The starting design is a nanobody, a single antibody domain that grips its target mainly through three loops, CDR1, CDR2 and CDR3. Its target is ribonuclease VapC from a PVC group bacterium, and the sequence shown may be only one domain of it. VapC proteins are typically the toxin half of bacterial toxin–antitoxin pairs. Residues are numbered sequentially along each chain.

Target, ribonuclease VapC: MKLLDTSVLIHLQREWTRDEDGPVHAYLRDHGSEEFSISVITSLEFLEGYAQVAEGERFLEPFPQIEVTRGVARSASRIRRSLRQRGEMIGDFDILIAATALVAGVPLVTDNTQHFERVEGLVMERYR

Binder, starting nanobody: EVQLVESGGGLVQAGGSLRLSCVASGITYKIREEAWYRQPPGNERDWVATILLVVTRYADSVKGRFTVSRDNAKNTLYLQMNSLEPEDTATYYCWDHKRKIWGQGTLVTVSS

This is the structural model for those sequences.
């Protein structure tokens, strides 16, 4: 199982809307035996762009959503403290997504490696 | 005029298998997110499975028993249903997300 970050979901939606066989579709095709999940935080960010939430939720149907548990919150707290002490802060939503991947023990699929590489122990994959 | 036509429903004994088909006509786009839903007698329409490209997801009640797939050359969405139980009795519908259309449904009856 792998976790998709928000930017990957947005790019997938754009490729789908435009009927384009783009890099996200190619990545998913090449990894057809894999399960892909998203954080509820990604759902938050993705659905923000929809006037009718139900339409966005139907697009997200293929992707199981991982909740922000107490374990995820504790992991996010440790990450946030570490990044602050190093002067390397990233956005709070990215911290929660990274914590979700760490607690689940799965790679995060992202093109935003500059931000996420700051998170110790996070395994990343690019979809290019 | 996009149309979705389900077929393959029928009467089957518990423990049996069926394969449902949903043939799409008039679709000109190649990237599809499509789903199976079912409506048990006297109940609401429930989600069963979704496919986007090769990514599939299933309702917990059918996971491990049902498999969704697509044959792009035939514009056909399939639902392979194994180890059928009486609670699987329903009218099964296919759904295309981009056109926001339903098929007419195909009835599956699972006898005990």
């Amino acid at each position: 199982m792998k976790l998709l970050d928000t930017s990957v979901l947005i790019h997938l939606q754009r490729e789908w809307t435009r009927d384009e066989d783009g890099p996200v579709h190619a990545y998913l095709r090449d990894h057809g035996s894999e399960e892909f999940s998203i954080s509820v935080i990604t759902s938050l960010e993705f659905l923000e762009g929809y006037a009718q939430v139900a339409e966005g939720e139907r697009f997200l149907e293929p992707f199981p959503q991982i909740e922000v548990t107490r374990g995820v919150a504790r992991s996010a707290s440790r990450i946030r403290r570490s990044l602050r002490q190093r002067g390397e802060m990233i956005g709070d939503f990215d911290i929660l997504i990274a914590a979700t991947a760490l607690v689940a023990g799965v790679p995060l699929v992202t093109d935003n490696t500059q931000h996420f590489e700051r998170v110790e122990g996070l395994v990343m994959e690019r979809y290019r | 005029e996009v149309q979705l036509v389900e077929s393959g429903g029928g009467l089957v004994q518990a423990g049996g298998s069926l394969r449902l088909s949903c043939v799409a006509s008039g679709i000109t786009y190649k990237i599809r997110e499509e789903a199976w839903y079912r409506q048990p007698p006297g109940n609401e329409r429930d989600w069963v499975a979704t496919i986007l490209l090769v990514v599939t997801r299933y309702a917990d009640s059918v996971k491990g028993r049902f498999t969704v797939s697509r044959d792009n050359a035939k514009n056909t969405l399939y639902l392979q249903m194994n180890s059928l139980e009486p609670e699987d009795t329903a009218t099964y519908y296919c759904w295309d997300h981009k056109r926001k259309i339903w098929g007419q449904g195909t009835l599956v009856t699972v006898s005990s």

In the starting model, CDR1 lies beside the target's D19, with I31 also reaching W16 and H25. CDR2 covers P62 and F63, while its L53 touches H25, L28 and R29. In CDR3, H97 and K98 meet W16, and K100 forms a salt bridge with E55. The target surface thus mixes aromatic and greasy patches with acidic residues.

Structures and outcomes alike are computed: each verdict on binding comes from scoring a modelled interface, not from an experiment. Each round tests one or two substitutions against the baseline, the best design so far, which changes only when a variant ranks ahead of it.

### Round 1: K98S

K98S, in CDR3, is predicted to destabilize the complex, so the baseline keeps K98. There, the lysine side chain lies against the target's W16 and hydrogen-bonds to that residue's backbone. The model does not place S98 reliably, so its contacts cannot be read. A likely reason is length: serine is much shorter and may not reach W16.

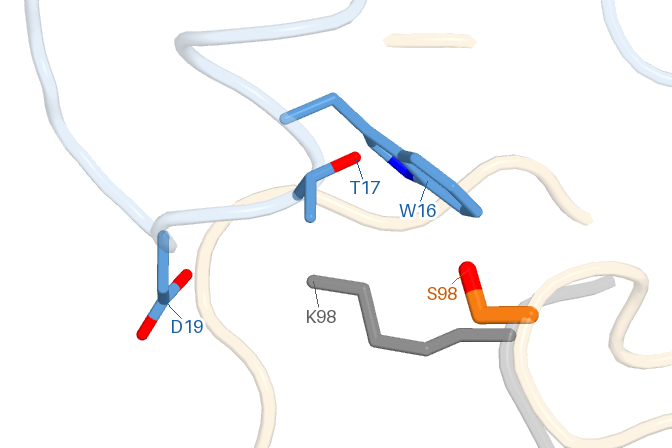
K98S, with the old side chain in gray, the new one in orange and the target's W16, T17 and D19 in blue, the variant being laid onto the earlier design's pose. Here and below, any dashes link polar atoms that lie close in one sampled model; the text follows the consensus of the predictions, so the two can differ.

### Round 2: V54I

V54I, in CDR2, is predicted to destabilize the complex, and V54 stays in the baseline. This valine rests on the target's G32. Isoleucine is just as greasy but slightly larger, so crowding may be the problem, though the variant has no dependable pose to confirm it.

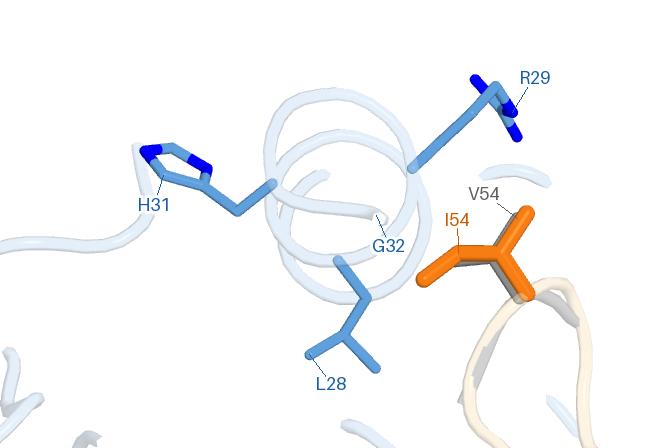
V54I laid onto the earlier design's pose, near the target's L28, R29, H31 and G32.

### Round 3: L52I and L53Y

Together, L52I and L53Y are predicted to destabilize the complex, and neither is kept. In the baseline, L52 covers the target's P62 and F63, while L53 sits among H25, L28 and R29. The new side chains cannot be placed with confidence. Tyrosine's extra bulk at 53 may fit poorly, but the pair was not separated, so the blame could lie with either change.

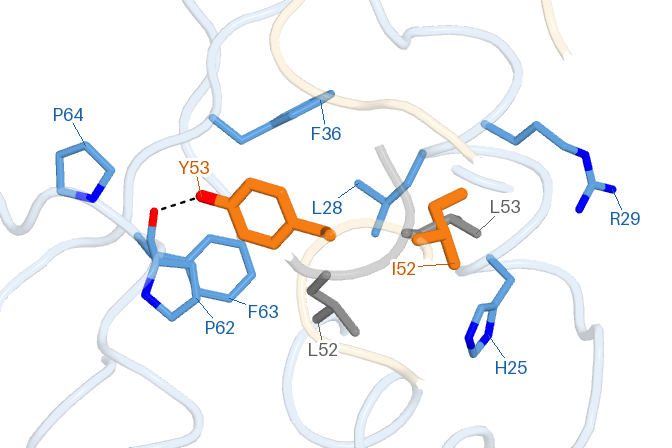
L52I and L53Y, with the target's H25, L28, R29, F36, P62, F63 and P64.

### Round 4: K30G and T50N

The pair K30G and T50N is predicted to destabilize the complex, leaving the baseline unchanged. K30 in CDR1 lies against the target's D19 and hydrogen-bonds to it through its own backbone. T50 in CDR2 hydrogen-bonds to E61 and touches P62. Glycine removes a positive charge beside acidic D19, which may contribute, but the model is unsure of both new residues and cannot divide the loss between them.

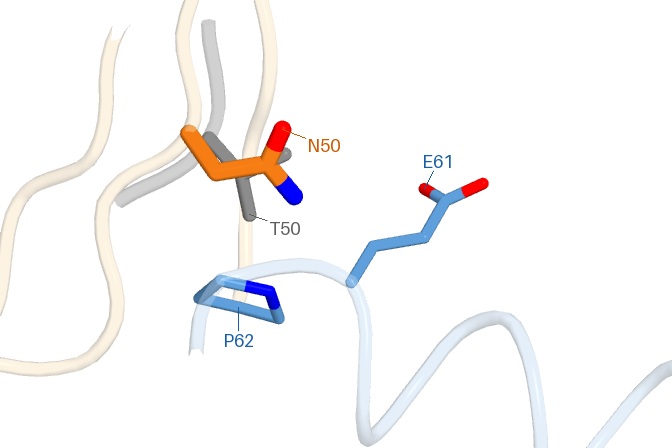
T50N, one of this round's two substitutions, beside the target's E61 and P62.

### Round 5: E33R

E33R, in CDR1, is predicted to leave the stability of the complex about the same, so the baseline keeps E33. The glutamate touches the target's F59 and P62 but sits near E61, which is also negative. R33 keeps both contacts, adds W16 and hydrogen-bonds to the backbone of F59. Elsewhere, T50 loses its contacts with E61, and L52 exchanges P62 for H25. These gains and losses may roughly cancel.

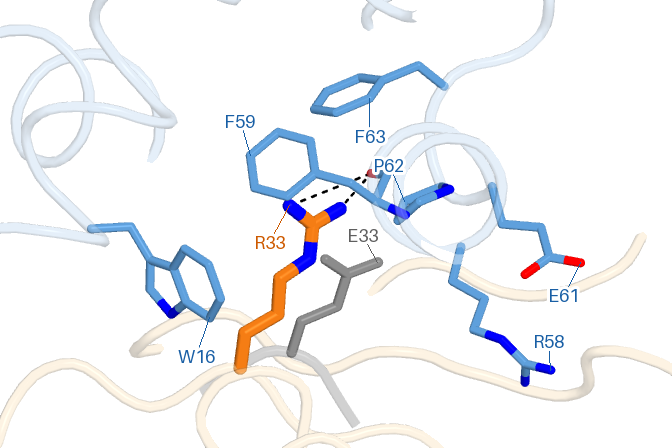
E33R, with the target's W16, R58, F59, E61, P62 and F63.

### Round 6: R57V

R57V, in CDR2, is predicted to destabilize the complex, and R57 remains. Its long side chain hydrogen-bonds to the backbone of the target's E61 and spreads over E61, P62, F63 and P64. Valine has no hydrogen-bonding group and is far smaller, so it probably covers less of this surface. Its modelled position is too uncertain to check.

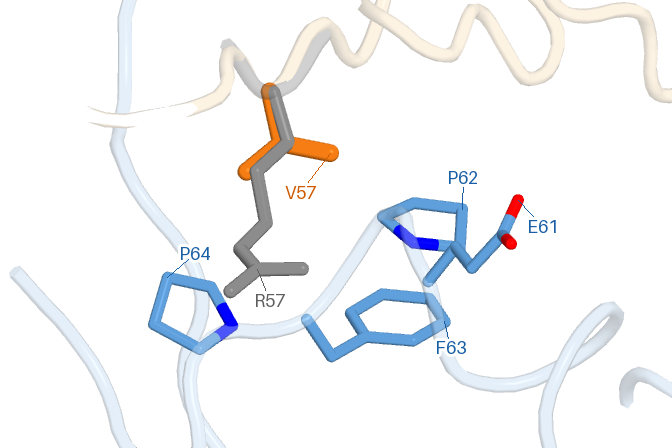
R57V, beside the target's E61, P62, F63 and P64.

### Round 7: L53R and H97R

L53R with H97R is predicted to destabilize the complex, so both original residues stay. L53 touches the target's H25, L28 and R29; H97, in CDR3, touches W16 and R58. Each substitution brings a positive charge close to a target arginine, and repulsion is a plausible cause. Neither arginine is placed reliably, and their effects were not separated.

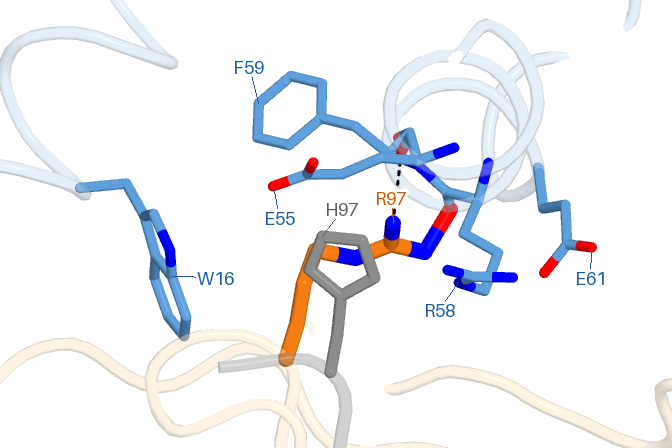
H97R, one of this round's two substitutions, near the target's W16, E55, R58, F59 and E61.

### Round 8: L52Y

L52Y, in CDR2, is predicted to destabilize the complex, and the baseline holds. L52 is a purely greasy side chain against the target's P62 and F63. Tyrosine is larger and carries a polar hydroxyl, which may suit this greasy setting less well. No trustworthy pose shows where Y52 would go.

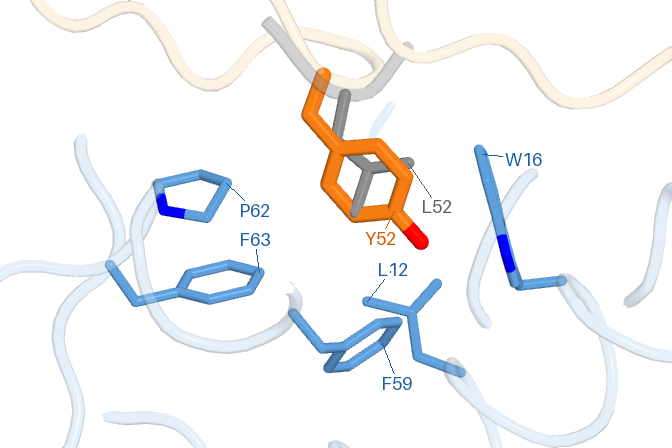
L52Y, with the target's L12, W16, F59, P62 and F63.

### Round 9: Y29N and K30Y

Y29N and K30Y, neighbours in CDR1, are together predicted to destabilize the complex; neither is adopted. Both original residues lie against the target's D19, and K30 also bonds to it through its backbone. K30Y removes the lysine's positive charge near this acidic residue, a possible cause. The new contacts are unresolved, and Y29N may matter as much.

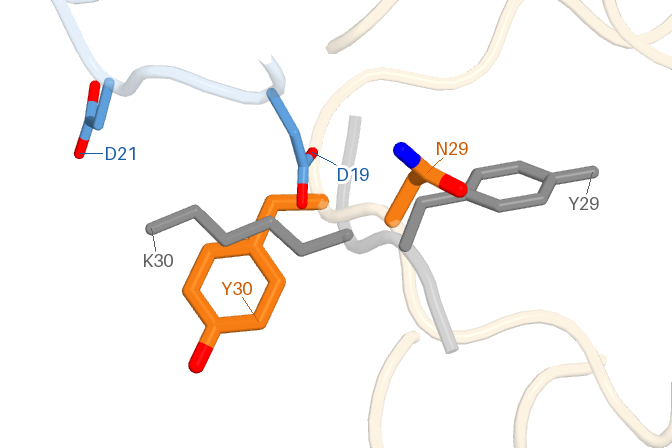
Y29N and K30Y laid onto the earlier design's pose, near the target's D19 and D21.

### Round 10: L52F and H97N

L52F combined with H97N is predicted to make little difference to the stability of the complex, so the baseline does not move. F52 keeps the target's P62 and F63 and adds L12, W16 and F59. Meanwhile N97 makes only faint contact with W16, R58 and F59, where H97 had sat firmly on the first two. Greater greasy contact at 52 may offset weaker contact at 97, but the pair does not prove it.

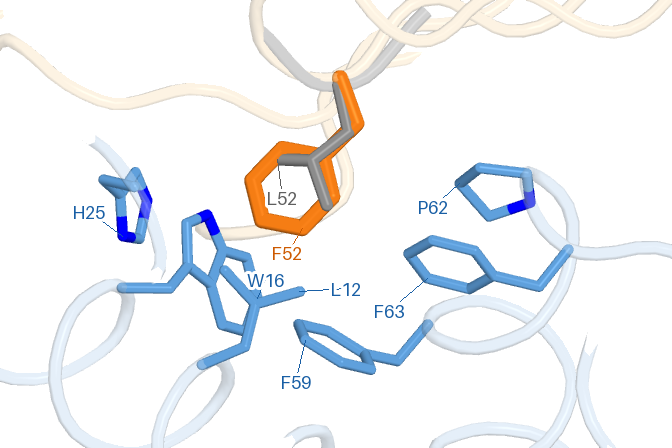
L52F, one of this round's two substitutions, among the target's L12, W16, H25, F59, P62 and F63.

### Round 11: T50W and L52M

T50W and L52M, both in CDR2, are together predicted to destabilize the complex, and the baseline retains T50 and L52. T50 is a small residue that hydrogen-bonds to the target's E61 and touches P62; L52 covers P62 and F63. Tryptophan is far bulkier than threonine and may crowd this spot. Neither new side chain has a confident position, and L52M could share the blame.

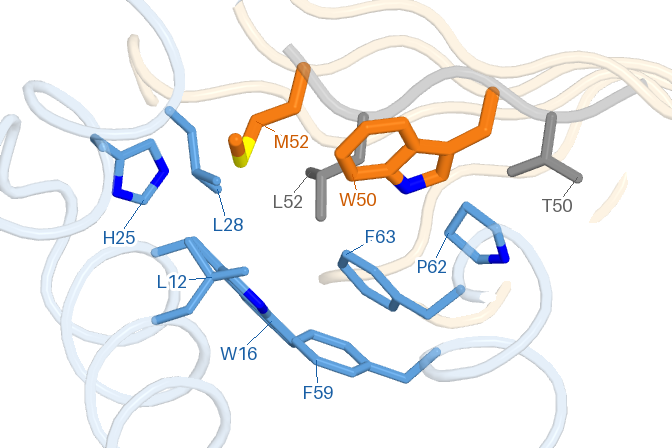
T50W and L52M, with the target's H25, L28, F59, P62 and F63 among the residues drawn.

### Round 12: Y29H and R57F

Y29H and R57F together are predicted to stabilize the complex strongly, and both enter the baseline. H29 only grazes the target's D19, where Y29 had made fuller contact. F57 gives up the arginine's hydrogen bond to the backbone of E61 but stays against P62 and F63. An aromatic, uncharged side chain plausibly suits that greasy pair. Around them, I31 gains D21, W47 gains P62, and E33 no longer sits close to E61. The gain belongs to the pair, since neither substitution was tested alone.

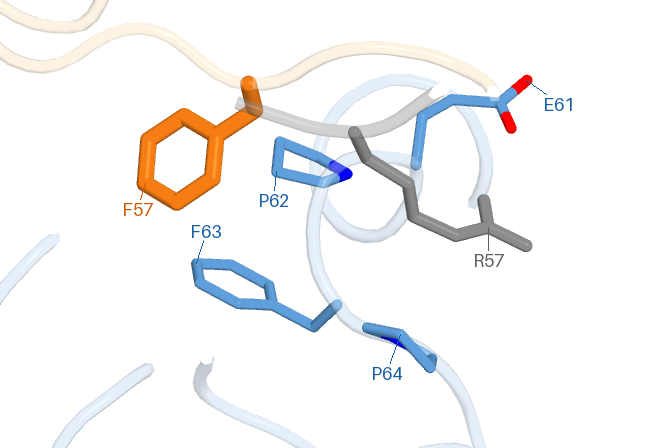
R57F, one of this round's two substitutions, with the target's E61, P62, F63 and P64.

### Round 13: F57M

F57M is predicted to destabilize the complex, so F57 stays. M57 still touches the target's P62 but loses F63. K98 gains a hydrogen bond to the backbone of T17, while V55 loses R29. Methionine is greasy but not aromatic, and the missing ring may explain the weaker hold on F63.

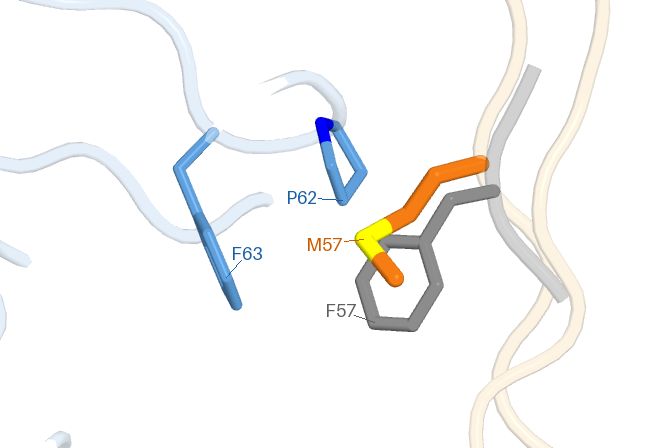
F57M, beside the target's P62 and F63.

### Round 14: E33H

E33H is predicted to stabilize the complex, and H33 joins the baseline. In the updated design, E33 touches the target's W16 and hydrogen-bonds to H25. H33 gives up that bond, keeps W16 and adds F59, while Y37 gains a hydrogen bond to E61. Histidine's aromatic ring is a plausible match for W16 and F59.

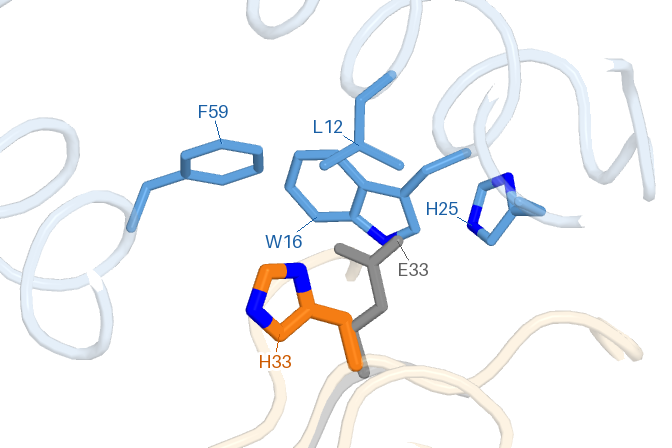
E33H, with the target's L12, W16, H25 and F59.

### Round 15: L52I and V54T

L52I together with V54T is predicted to stabilize the complex, and both are carried forward. The contacts do not explain why: I52 keeps the target's L12 but loses H25, and T54 only brushes R29, which V54 had touched more fully. Neither substitution can be credited alone.

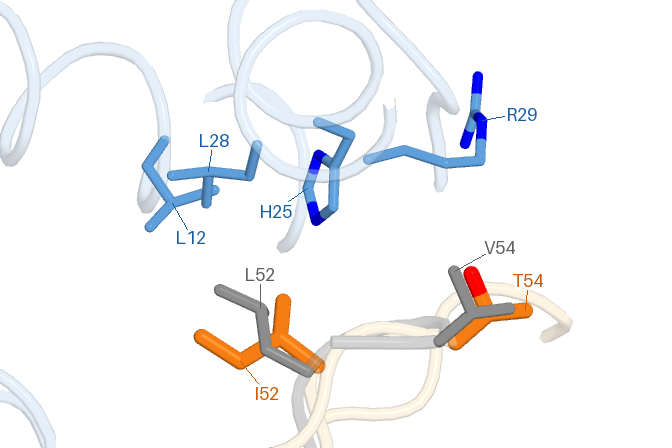
L52I and V54T, near the target's L12, H25, L28 and R29.

### Round 16: T50D and V55Y

T50D with V55Y is predicted to destabilize the complex strongly, so neither is kept. D50 still touches the target's P62. Y55 leaves L28 and R29 for G32 and F36, and hydrogen-bonds to the backbone of E34. Y37 loses its contact with E61. Placing a negative charge at 50, in a region near acidic E61, may be costly, but V55Y could be equally responsible.

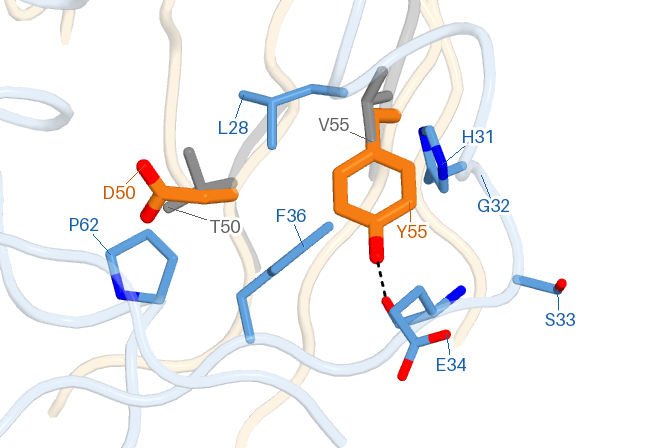
T50D and V55Y, with the target's L28, H31, G32, S33, E34, F36 and P62.

### The final design

The overall best is the baseline from round 15, carrying Y29H, E33H, L52I, V54T and R57F. It is predicted to be far more stable in complex than the starting design.

Final nanobody: EVQLVESGGGLVQAGGSLRLSCVASGITHKIRHEAWYRQPPGNERDWVATIILTVTFYADSVKGRFTVSRDNAKNTLYLQMNSLEPEDTATYYCWDHKRKIWGQGTLVTVSS

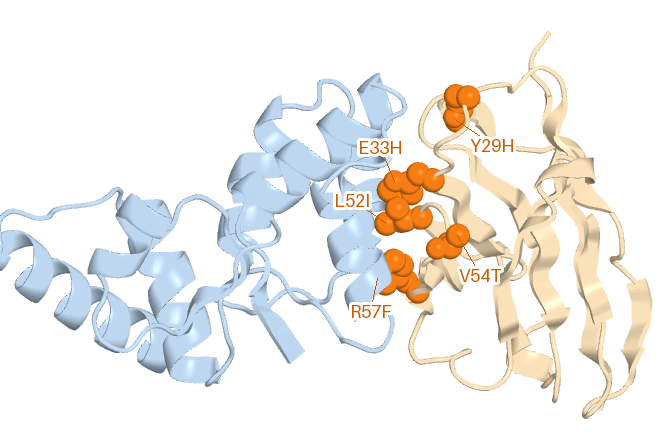
The whole final complex, with the target in pale blue, the binder in pale orange and the side chains that differ from the start as orange spheres.

### What this target wants from a binder

The predictions favor an aromatic, uncharged residue at 57, against the target's P62 and F63. Phenylalanine arrived with Y29H, but valine and methionine each fared worse when tested alone. At 33, histidine is favored, with its ring against F59; arginine brought no clear change in the earlier design.

Position 52 wants a greasy side chain without tyrosine's hydroxyl. Isoleucine is part of the final design, but its value depends on context or partner: it failed beside L53Y and succeeded beside V54T. At 54, keep the side chain compact, since isoleucine did poorly and threonine did well only as part of a pair.

In CDR3, keep K98 for W16. K100, never varied, retains its salt bridge with E55. H97 lies on W16, R58 and F59, and replacing it never helped, though it was always changed with another residue. In CDR1, K30 is worth keeping beside D19, as is the untested I31, which touches W16, D19 and H25.

Avoid, with less certainty because the evidence comes from pairs, added positive charge at 53 or 97 near the target's arginines, and bulk or negative charge at 50. These are computed preferences, and whether any of these designs really binds remains unknown.